The target is the translation elongation factor EFTu-like domain-containing protein from Actinoallomurus, and the binder is an antibody Fv. H: marks its heavy chain and L: its light chain. Residues are numbered sequentially along each chain, not by an antibody scheme. Every structure, contact and verdict below is computed; none is measured. Each mutant is compared with the incumbent, the best design so far.

Target sequence: MSTHDFHFVVERVFGIAGRGTVAVGTLVSGQVTSGDTVCLHTDAGIVRVDDVWVELTGAGTDRLALLFRGLTKEDLLPGTIVRSCRD

Starting antibody, the first incumbent: VH: QVQLVQSGGEVKKPGASVKVSCKASGYTEGDGRMSWVRQAPGQGLEWMGWISPDDGRTNYEQKFQGRVTMTTDTSTGTAYMELRSLTSDDTAVYYCAREFYPGRSSLSLATSDVWGQGTTVTVSS VL: DIQLTQSPDSLAVSLGERATINCKSSQSLFLRIFDKDALAWYQQKPGQPPKLLIYWASNRASGVPDRFSGSGSGTDFTLTISSLQAEDVAVYYCQQLRSNGRTFGGGTKVDIK

Co-folded model of the target and the binder:
Amino acid sequence: MSTHDFHFVVERVFGIAGRGTVAVGTLVSGQVTSGDTVCLHTDAGIVRVDDVWVELTGAGTDRLALLFRGLTKEDLLPGTIVRSCRD
Amino acid sequence: QVQLVQSGGEVKKPGASVKVSCKASGYTEGDGRMSWVRQAPGQGLEWMGWISPDDGRTNYEQKFQGRVTMTTDTSTGTAYMELRSLTSDDTAVYYCAREFYPGRSSLSLATSDVWGQGTTVTVSS
Amino acid sequence: DIQLTQSPDSLAVSLGERATINCKSSQSLFLRIFDKDALAWYQQKPGQPPKLLIYWASNRASGVPDRFSGSGSGTDFTLTISSLQAEDVAVYYCQQLRSNGRTFGGGTKVDIK
């Protein structure tokens, strides 16, 4: 399993009280597993985020939902790119 | 250390296009974006847009949307900015500026540490 | 779009004295996820590209003399030159990097009085 290929585009963002923030969007390439670390490419910079959880939204599609427990809705904007972190 | 070297100055007529190149040399780290900034004679700095070299995504300032195209050639480390339908108002020095991310730690805000030398574009009838 | 207003447009300061330049943003530049303000300061001398002085509102870039300091947060920011030197005669710009627009302030020209 290669995390170098993960590329996900945030389309919608939902805050869930007591749980965190869910980003729904399109998987462009690669894969992600619950508990993984990913990098957010925001307008302002790059943020490394640990312990991301996969919340499936539809079987057999290129759409995913990701739960970010340490982020708020204001931390994620539509259009944010979520990728594998580069070392 | 990263250096940005731009193509030479150009004189253009109204209605023409110009394509300025910006070649990066030296070590480049992270997923930095290349911004293009211009400065008309005696005026301040005006941001035009950026391009992400990793995936070719662009974001253009609204004023230039439809007139500007930014591209990269990753094999040569060169970024390009093409501005079309030139008018005399486009006479300026055009800079490329690499957004740099200090370190690749958990938090890394962009900063524009490295600038090209500038390319003078003169649009005259 | 985020607008940046610099003041004054120009100032003249005696050698060795303090120069103070202000930058006001139409929106907060503070980013919670980074715990930083996305504001930079640049120095530009005639015929040269801008040179980064301060990033993240208060962090001095490598090689920048410690007489340059940045302060402020949110919407109000200040660049201070604690003891003006002859080589500090330039135009100074603030820039926001919070959003894709990467807006610059209008600039402040600093001269020797």
């Amino acid at each position: 399993m290669s995390t170098h290929d993960f590329h996900f585009v945030v389309e919608r963002v939902f805050g869930i009280a007591g749980r965190g923030t869910v980003a729904v969007g399109t998987l462009v390439s690669g894969q992600v597993t619950s508990g993984d670390t990913v990098c957010l490419h925001t307008d302002a910079g790059i943020v490394r985020v640990d312990d991301v959880w996969v919340e499936l939204t539809g079987a057999g599609t290129d759409r995913l939902a990701l739960l970010f427990r340490g982020l708020t809705k204001e931390d994620l904007l539509p259009g944010t790119i979520v990728r594998s972190c580069r070392d | 250390q990263v250096q940005l070297v731009q193509s030479g100055g150009e004189v253009k007529k109204p209605g023409a296009s110009v394509k300025v190149s910006c070649k990066a040399s030296g070590y480049t780290e992270g997923d930095g974006r290349m911004s293009w900034v211009r400065q008309a004679p005696g005026q301040g700095l005006e941001w035009m847009g950026w391009i992400s070299p990793d995936d070719g995504r662009t974001n253009y300032e609204q004023k230039f949307q439809g007139r500007v195209t930014m591209t990269t050639d990753t094999s040569t480390g060169t970024a390009y900015m093409e501005l079309r339908s030139l008018t005399s108002d486009d006479t300026a020095v055009y800079y490329c500026a690499r957004e740099f991310y200090p370190g690749r730690s958990s938090l890394s805000l962009a900063t524009s540490d490295v600038w090209g030398q500038g390319t003078t574009v003169t649009v005259s009838s | 779009d985020i607008q940046l207003t610099q003041s004054p447009d120009s100032l003249a300061v005696s050698l060795g004295e303090r120069a103070t330049i202000n930058c006001k943003s139409s929106q907060s530049l503070f980013l919670r996820i980074f715990d930083k303000d996305a504001l930079a300061w640049y120095q530009q001398k005639p015929g040269q590209p801008p040179k980064l002085l301060i990033y993240w509102a208060s962090n001095r870039a490598s090689g920048v003399p410690d007489r340059f300091s940045g302060s402020g947060s949110g919407t109000d920011f200040t660049l201070t030159i604690s003891s003006l030197q002859a080589e500090d005669v330039a135009v100074y710009y603030c820039q926001q990097l919070r959003s894709n627009g990467r807006t610059f302030g209008g600039g402040t020209k600093v001269d020797i009085k």

## Mutant 1: CDR-H3, positions 106 and 110

Problem: Target Ala44, Gly45 and Ile46 form a small, mostly nonpolar surface, with charged Arg48 close by. H:Ser106 packs on Arg48 and shares a backbone-backbone H-bond with it; H:Ala110 makes the same kind of bond with Ala44. Determine whether predicted binding rises after H:S106D + H:A110Y.

Solution: Yes, it is predicted to rise, and the mutant becomes the incumbent. H:Tyr110 keeps the bond to Ala44 and also packs on Ala44, Gly45 and Ile46. H:Asp106 gives up Arg48 and just grazes Ile46. The larger aromatic side chain at 110 probably helps, though the two substitutions are not separated.

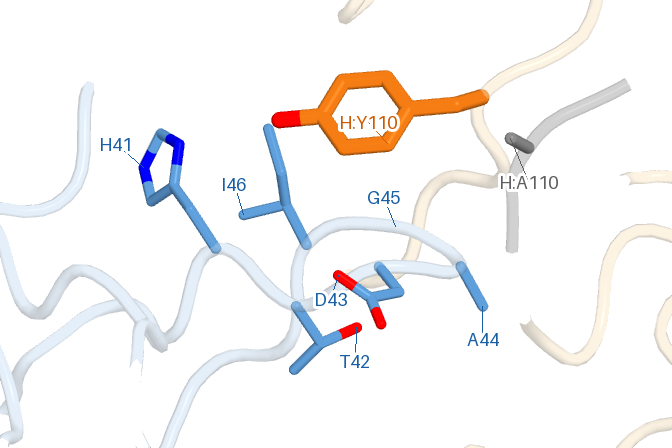
H:A110Y in close-up, with the old side chain gray, the new one orange and target His41, Thr42, Asp43, Ala44, Gly45 and Ile46 blue. Dashes in these pictures mark polar contacts in a single prediction; the text counts only contacts that most of the models share.

## Mutant 2: CDR-H1, H2 and H3

Problem: Target Arg83 and Arg86 put positive charge at the heavy chain's edge of the site. H:Asp31 forms a salt bridge with Arg86 and packs on His41, and H:Asp54 forms one with Arg83. H:Asp106 grazes Ile46, while H:Tyr110 covers Ala44 to Ile46. Say whether H:D31Q + H:D54E + H:D106F + H:Y110L hurts or helps predicted binding.

Solution: Hurts, by a large predicted margin; the incumbent stays. The model finds no pose it can trust, so the new contacts cannot be read. Neutral glutamine cannot form a salt bridge with Arg86, which may contribute, but four substitutions share the blame.

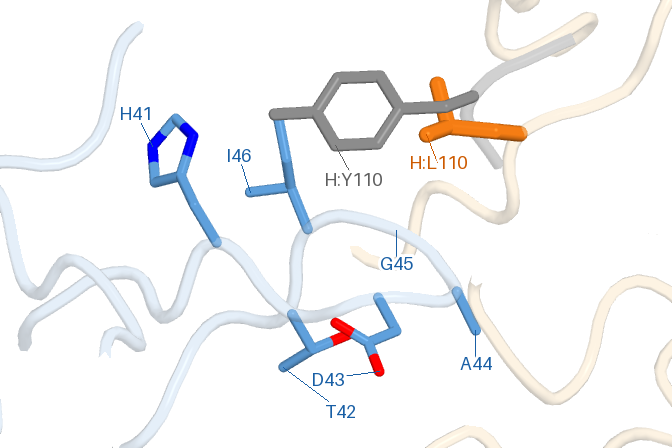
H:Y110L in close-up, with target His41, Thr42, Asp43, Ala44, Gly45 and Ile46.

## Mutant 3: CDR-H2 and H3

Problem: Beside target Arg83 lies nonpolar Ile81, so this edge wants both charge and reach. H:Asp54 forms a salt bridge with Arg83. H:Arg57 packs on Ile81, and its side chain H-bonds to the backbone of Gly79. H:Ser108 shares a backbone-backbone H-bond with Ile46. Does H:D54E + H:R57S + H:S108E hurt predicted binding?

Solution: Yes, it is predicted to hurt, and the incumbent stays. H:Glu54 keeps the salt bridge and H:Glu108 the backbone bond, but H:Ser57 holds no lasting contact. Serine is probably too short to replace arginine here, though the trial does not isolate it.

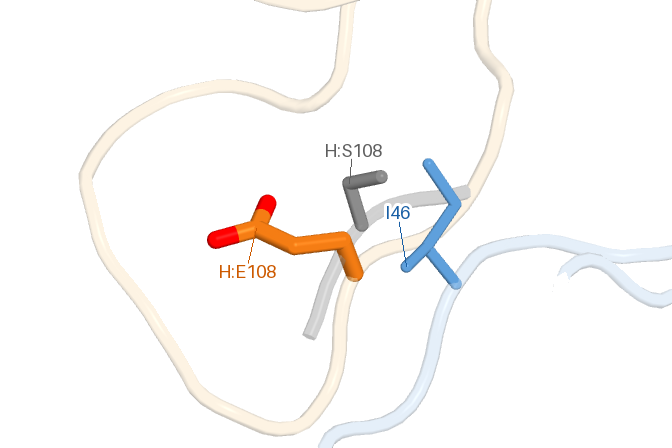
H:S108E in close-up, with target Ile46.

## Mutant 4: CDR-H2 and L3

Problem: Target His7 offers an aromatic surface at the rim, and Asp43 a negative charge near the light chain. H:Asp55 just grazes His7, and L:Asn100 has no steady contact. Could H:D55Y + L:N100L give the binder a tighter predicted hold on the target?

Solution: No, the predicted hold is looser, and the incumbent stays. H:Tyr55 does pack on His7, and L:Leu100 on Asp43. Elsewhere, H:Asp31 stops packing on His41 and H:Arg57 on Ile81, losses that may outweigh the gains.

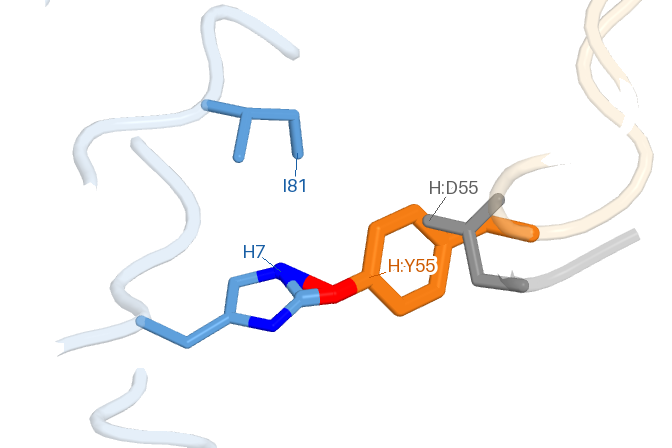
H:D55Y in close-up, with target His7 and Ile81.

## Mutant 5: CDR-H3 and L3

Problem: Target Ala44 is small and gives a side chain little to grip. H:Leu109 packs on it, while H:Thr111 and L:Ser99 touch nothing steadily. Give a verdict on H:L109A + H:T111I + L:S99T: tighter, looser or the same predicted binding?

Solution: About the same, so the incumbent stays. H:Ala109 only brushes Ala44 and Gly45, L:Thr99 brushes Asp43, and H:Ile111 still has no steady contact. The packing of H:Leu109 probably contributes little.

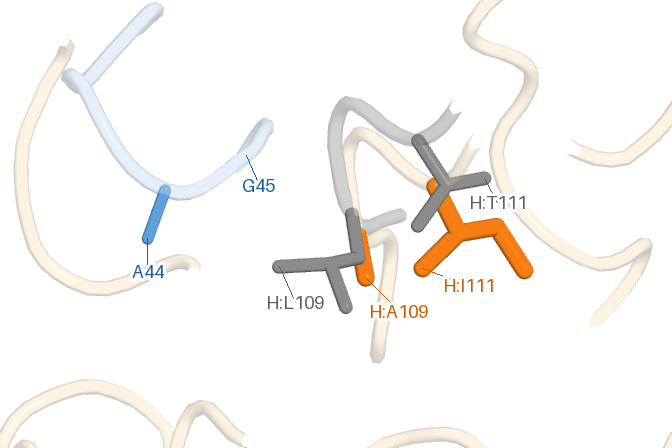
H:L109A + H:T111I in close-up, with target Ala44 and Gly45.

## Mutant 6: CDR-H3, positions 101, 107 and 108

Problem: Target Ile46 and Val47 are neighboring nonpolar residues on a strand. H:Leu107 packs on Val47, H:Ser108 shares a backbone-backbone H-bond with Ile46, and H:Tyr101 has no steady contact. Is H:Y101L + H:L107K + H:S108L a gain-of-affinity mutant, as predicted?

Solution: Yes, predicted affinity improves, and the mutant becomes the incumbent. H:Leu101 now packs on Ile46, H:Lys107 still packs on Val47, and H:Leu108 keeps the backbone bond, though H:Tyr110 loses its packing on Ile46. Nonpolar leucine meeting nonpolar Ile46 may help, but no substitution is isolated.

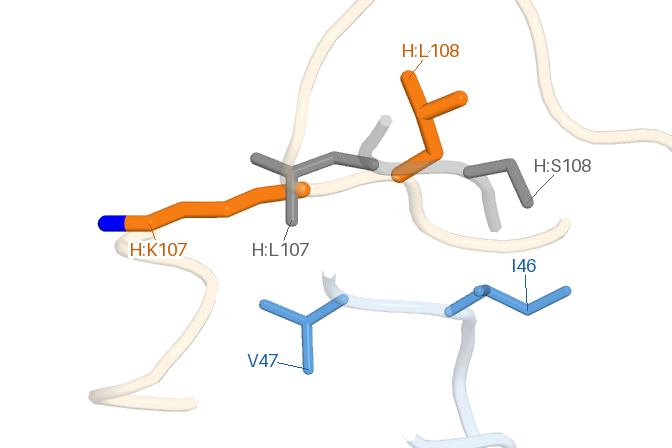
H:S108L + H:L107K in close-up, with target Ile46 and Val47.

## Mutant 7: CDR-H3, positions 107 and 109

Problem: Target Val47 is nonpolar, yet the residue packing on it is charged H:Lys107. Nearby, H:Leu109 packs on Ala44. Determine whether predicted binding rises after H:K107I + H:L109A.

Solution: No, it is predicted to fall, and the incumbent stays. H:Ile107 slips off Val47 and grazes Ile46, while H:Ala109 grazes Ala44 and Gly45. H:Leu108 gains packing on Ile46 and L:Phe34 on Thr42, but H:Asp106 stops packing on Arg48. Matching polarity at Val47 is evidently not enough; the lost packing may explain the fall.

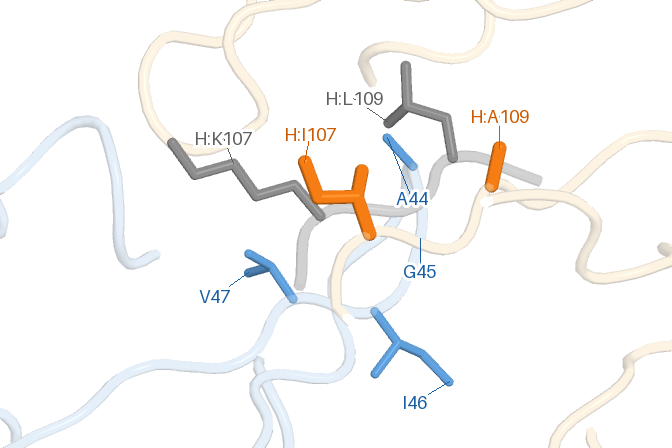
H:L109A + H:K107I in close-up, with target Ala44, Gly45, Ile46 and Val47.

## Mutant 8: CDR-L1 and L3

Problem: Target Val47 and Asp75 set a nonpolar residue beside a charged one. L:Ile33 packs on both, and L:Arg98 grazes Asp43 and Ala44. Say whether L:I33Y + L:R98Y hurts or helps predicted binding.

Solution: Hurts, by a large predicted margin; the incumbent stays. L:Tyr33 still packs on Val47 and Asp75 and adds Leu71, and L:Tyr98 grazes the same two residues as before. H:Lys107 loses Val47, but the contacts do not account for so large a drop.

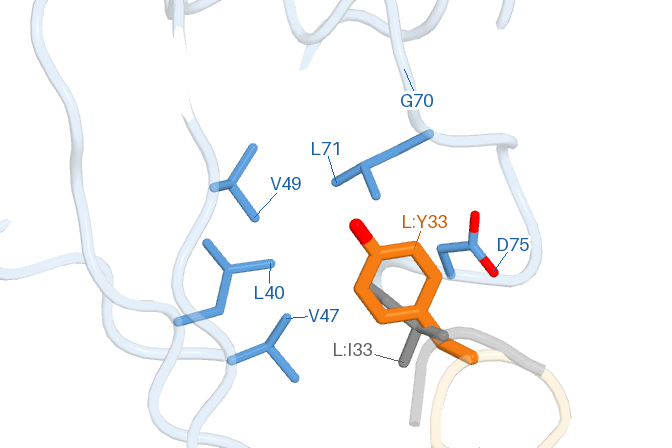
L:I33Y in close-up, with target Leu40, Val47, Val49, Gly70, Leu71 and Asp75.

## Mutant 9: CDR-H2, H3, L1 and L3

Problem: Target His7 and Val28 at the rim, and Ala44 at the center, leave room for more contact. H:Asp55 grazes His7 and Arg83, H:Leu109 packs on Ala44, L:Leu97 grazes Asp43 and Ala44, and L:Ala38 has no steady contact. Does H:D55Y + H:L109A + L:A38Q + L:L97T hurt predicted binding?

Solution: No, it is predicted to help, and the mutant becomes the incumbent. H:Tyr55 packs on His7 and Val28, and L:Gln38 on Ala44; H:Ala109 and L:Thr97 make only light contact. H:Asp31 adds packing on Arg86, H:Tyr110 recovers Ile46, and L:Phe34 trades Ile46 for Ala44. In return, H:Arg33 loses its H-bond to the Thr42 backbone and H:Leu101 its packing on Ile46. The larger side chains at H:55 and L:38 plausibly add surface, but credit stays shared.

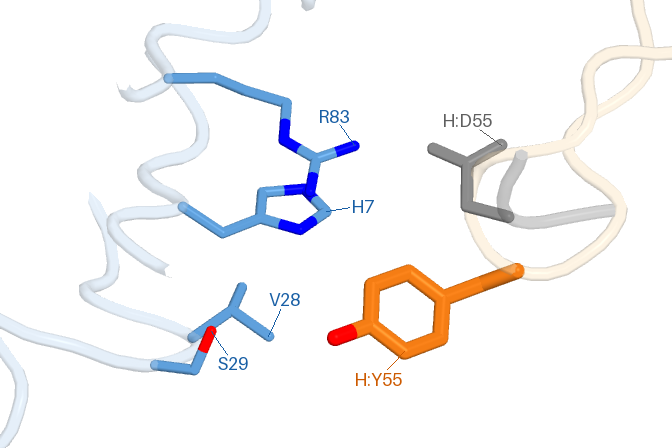
H:D55Y in close-up, with target His7, Val28, Ser29 and Arg83.

## Mutant 10: CDR-H2 and L3

Problem: Target Arg83 and Arg86 call for negative charge, but how long should the acid be? H:Asp54 forms a salt bridge with Arg83 and packs on His7. L:Asn100 H-bonds to Asp43 and packs on it. Could H:D54E + L:N100L give the binder a tighter predicted hold?

Solution: No, the predicted hold stays similar, and the incumbent stays. H:Glu54 forms salt bridges with both arginines but leaves His7, and L:Leu100 keeps the packing without the H-bond. H:Tyr55 gains Ile81, while H:Asp31 stops packing on Ile46 and Arg86. Gains and losses may cancel.

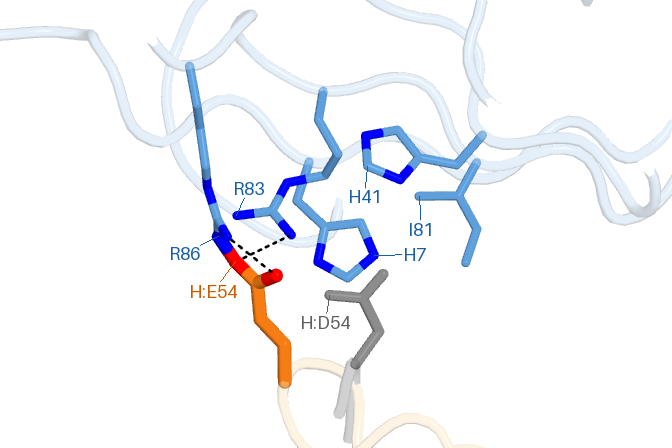
H:D54E in close-up, with target His7, His41, Ile81, Arg83 and Arg86.

## Mutant 11: CDR-H2 and L1

Problem: Target Asp75 is a negative charge that needs a partner. L:Arg32 forms a salt bridge with it, and its side chain H-bonds to the backbone of Gly70. Across the site, H:Arg57 packs on Ile81. Give a verdict on H:R57Y + L:R32L: tighter, looser or the same predicted binding?

Solution: Looser, by prediction; the incumbent stays. H:Tyr57 keeps Ile81 and both packs on and H-bonds to His7, but L:Leu32 merely grazes Thr72 and Asp75. Uncharged leucine cannot answer Asp75, which is the likelier cause, though the pair is not separated.

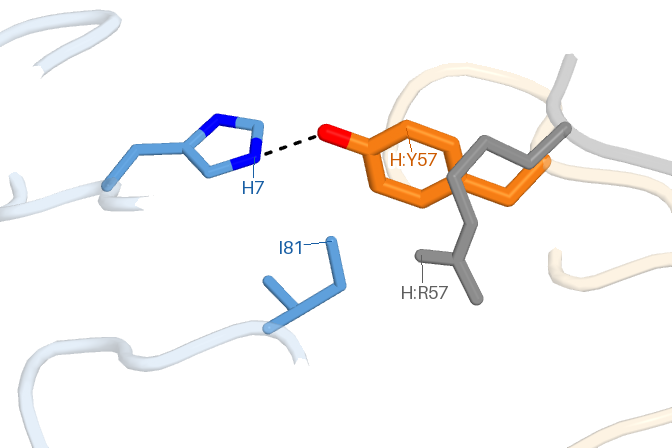
H:R57Y in close-up, with target His7 and Ile81.

## Mutant 12: CDR-H2 and H3

Problem: Charge near target Arg83 and bulk over Ala44 to Ile46 are tested together. H:Asp54 forms a salt bridge with Arg83 and packs on His7. H:Tyr110 packs on Ala44, Gly45 and Ile46 and shares a backbone-backbone H-bond with Ala44. Is H:D54R + H:Y110N a gain-of-affinity mutant, as predicted?

Solution: No, it greatly reduces predicted affinity, and the incumbent stays. H:Arg54 finds a salt bridge with Asp5 but sits close to the like charge of Arg83. H:Asn110 keeps the backbone bond and adds a side-chain H-bond to the Asp43 backbone, but loses Ile46. H:Arg33 regains its bond to the Thr42 backbone, and H:Asp31 stops packing on Arg86. Repulsion between arginines probably contributes.

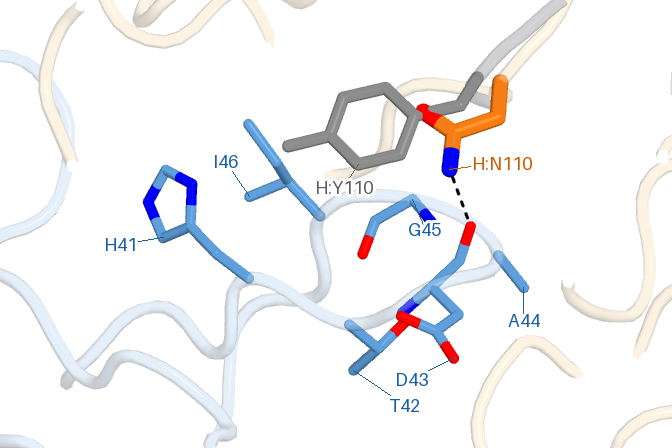
H:Y110N in close-up, with target His41, Thr42, Asp43, Ala44, Gly45 and Ile46.

## Mutant 13: CDR-H2, H3 and L3

Problem: Target Arg48 could favor an acid at H:106, where H:Asp106 packs on it and shares a backbone-backbone H-bond. H:Asp54 forms a salt bridge with Arg83 and packs on His7, H:Tyr55 packs on His7 and Val28, and L:Ser99 grazes Asp43. Determine whether predicted binding rises after H:D54E + H:Y55L + H:D106N + L:S99D.

Solution: No, it stays roughly flat by prediction, and the incumbent stays. H:Glu54 forms salt bridges with Arg83 and Arg86, H:Leu55 moves to His41 and Ile81, and H:Leu108 gains Ile46. H:Asn106 keeps both Arg48 contacts and L:Asp99 still grazes Asp43. A formal charge at H:106 may therefore matter little.

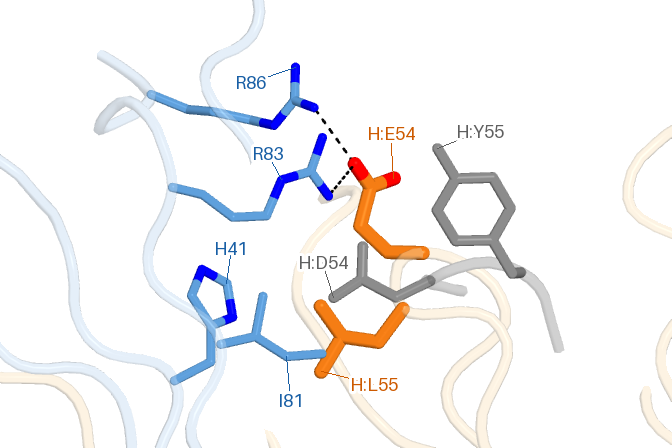
H:Y55L + H:D54E in close-up, the old binder laid onto the new pose, with target His41, Ile81, Arg83 and Arg86.

## Mutant 14: CDR-H3 and L1

Problem: The light chain faces charged target Asp75 next to nonpolar Val47. L:Arg32 forms a salt bridge with Asp75 and H-bonds to the Gly70 backbone, L:Ile33 packs on Val47 and Asp75, and L:Phe34 packs on Ala44, Gly45 and Val47. H:Asp106 packs on Arg48 and shares its backbone bond. Say whether H:D106W + L:R32F + L:I33F + L:F34D hurts or helps predicted binding.

Solution: Hurts, by a large predicted margin; the incumbent stays. No reliable pose emerges, so there are no new contacts to interpret. Losing the positive charge opposite Asp75 may contribute, but the four substitutions cannot be told apart.

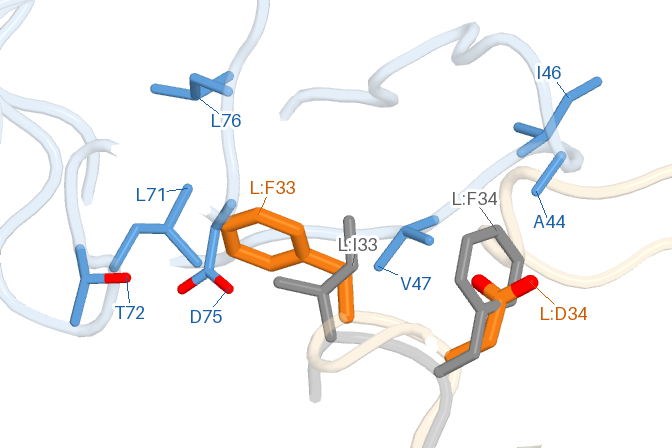
L:I33F + L:F34D in close-up, the mutant laid onto the earlier design's pose, with target Ala44, Ile46, Val47, Leu71, Thr72, Asp75 and Leu76.

## Mutant 15: CDR-H3 and L3

Problem: Target Asp43 is acidic, while Ala44 to Ile46 beside it are mostly nonpolar. H:Tyr110 packs on those three and bonds to Ala44 through its backbone, as H:Leu108 does to Ile46. The L:Arg102 side chain H-bonds to the Asp43 backbone, and L:Arg98 grazes Asp43 and Ala44. Does H:L108K + H:Y110K + L:R98F + L:R102Y hurt predicted binding?

Solution: Yes, it is predicted to hurt badly, and the incumbent stays. Again the model commits to no pose, so the fate of each contact is unknown. Charged lysine is a poor match for the nonpolar patch under H:Tyr110, a possible cause among four.

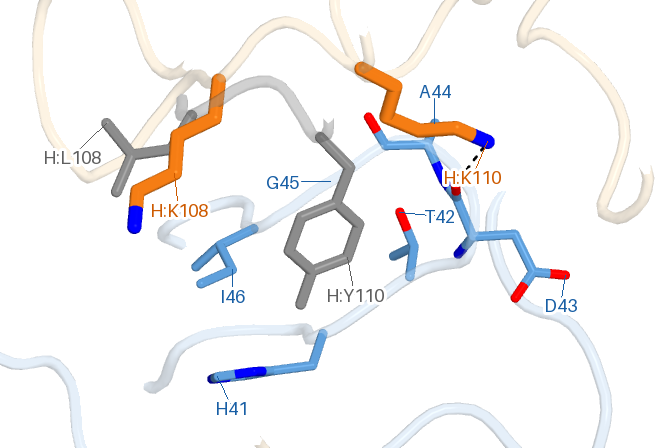
H:Y110K + H:L108K in close-up, with target His41, Thr42, Asp43, Ala44, Gly45 and Ile46.

## Mutant 16: CDR-H3 and L1

Problem: Along target Ile46 and Val47, do the side chains matter or only the backbone? H:Lys107 packs on Val47, H:Leu108 shares a backbone-backbone H-bond with Ile46, and L:Asp35 has no steady contact. Could H:K107I + H:L108E + L:D35N give the binder a tighter predicted hold?

Solution: No, the predicted hold stays similar, and the incumbent stays. H:Ile107 packs on Val47, H:Glu108 keeps the backbone bond, and L:Asn35 remains without steady contact. Because the bond at 108 comes from the backbone, its side chain probably matters less.

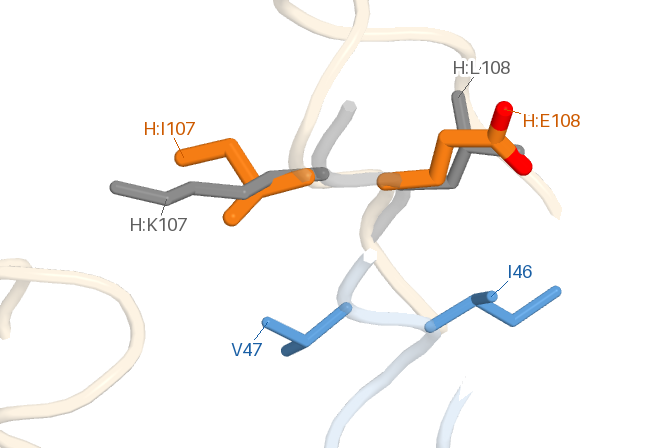
H:L108E + H:K107I in close-up, with target Ile46 and Val47.

## The best design

The overall best is mutant 9, predicted to bind far better than the starting antibody, with a confidently modelled interface.

Final sequence: VH: QVQLVQSGGEVKKPGASVKVSCKASGYTEGDGRMSWVRQAPGQGLEWMGWISPDYGRTNYEQKFQGRVTMTTDTSTGTAYMELRSLTSDDTAVYYCAREFLPGRSDKLAYTSDVWGQGTTVTVSS VL: DIQLTQSPDSLAVSLGERATINCKSSQSLFLRIFDKDQLAWYQQKPGQPPKLLIYWASNRASGVPDRFSGSGSGTDFTLTISSLQAEDVAVYYCQQTRSNGRTFGGGTKVDIK

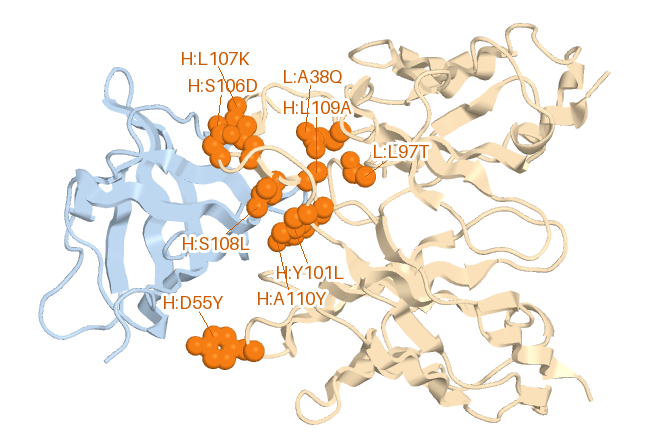
The whole final complex, with the target pale blue, the binder pale orange and the side chains that differ from the start shown as orange spheres.

## What this target wants from a binder

The predictions favor a CDR-H3 that runs along target Ala44 to Arg48 with its backbone bonds intact. At H:110 they favor tyrosine: leucine, asparagine and lysine all appear in much weaker mutants, though always with other substitutions. H:106 accepts aspartate or asparagine, while phenylalanine and tryptophan appear only in failed predictions. H:107 and H:108 tolerate varied side chains, provided 107 stays packed on Val47 and 108 keeps its backbone bond. H:109 can be as small as alanine.

Near Arg83 and Arg86, an acid suits H:54, whether aspartate or glutamate; arginine there is best avoided. H:Asp31 also pairs with Arg86, and its one replacement came in a much weaker mutant. H:55 can be tyrosine or leucine, but tyrosine's benefit depends on what accompanies it. Arginine at H:57 looks worth keeping, on mixed evidence.

On the light chain, the predictions favor arginine at L:32 to answer Asp75, isoleucine at L:33 and phenylalanine at L:34. L:Arg102 also looks worth keeping. L:100 tolerates asparagine or leucine. Since most substitutions were tried in groups, these preferences are best tested one at a time.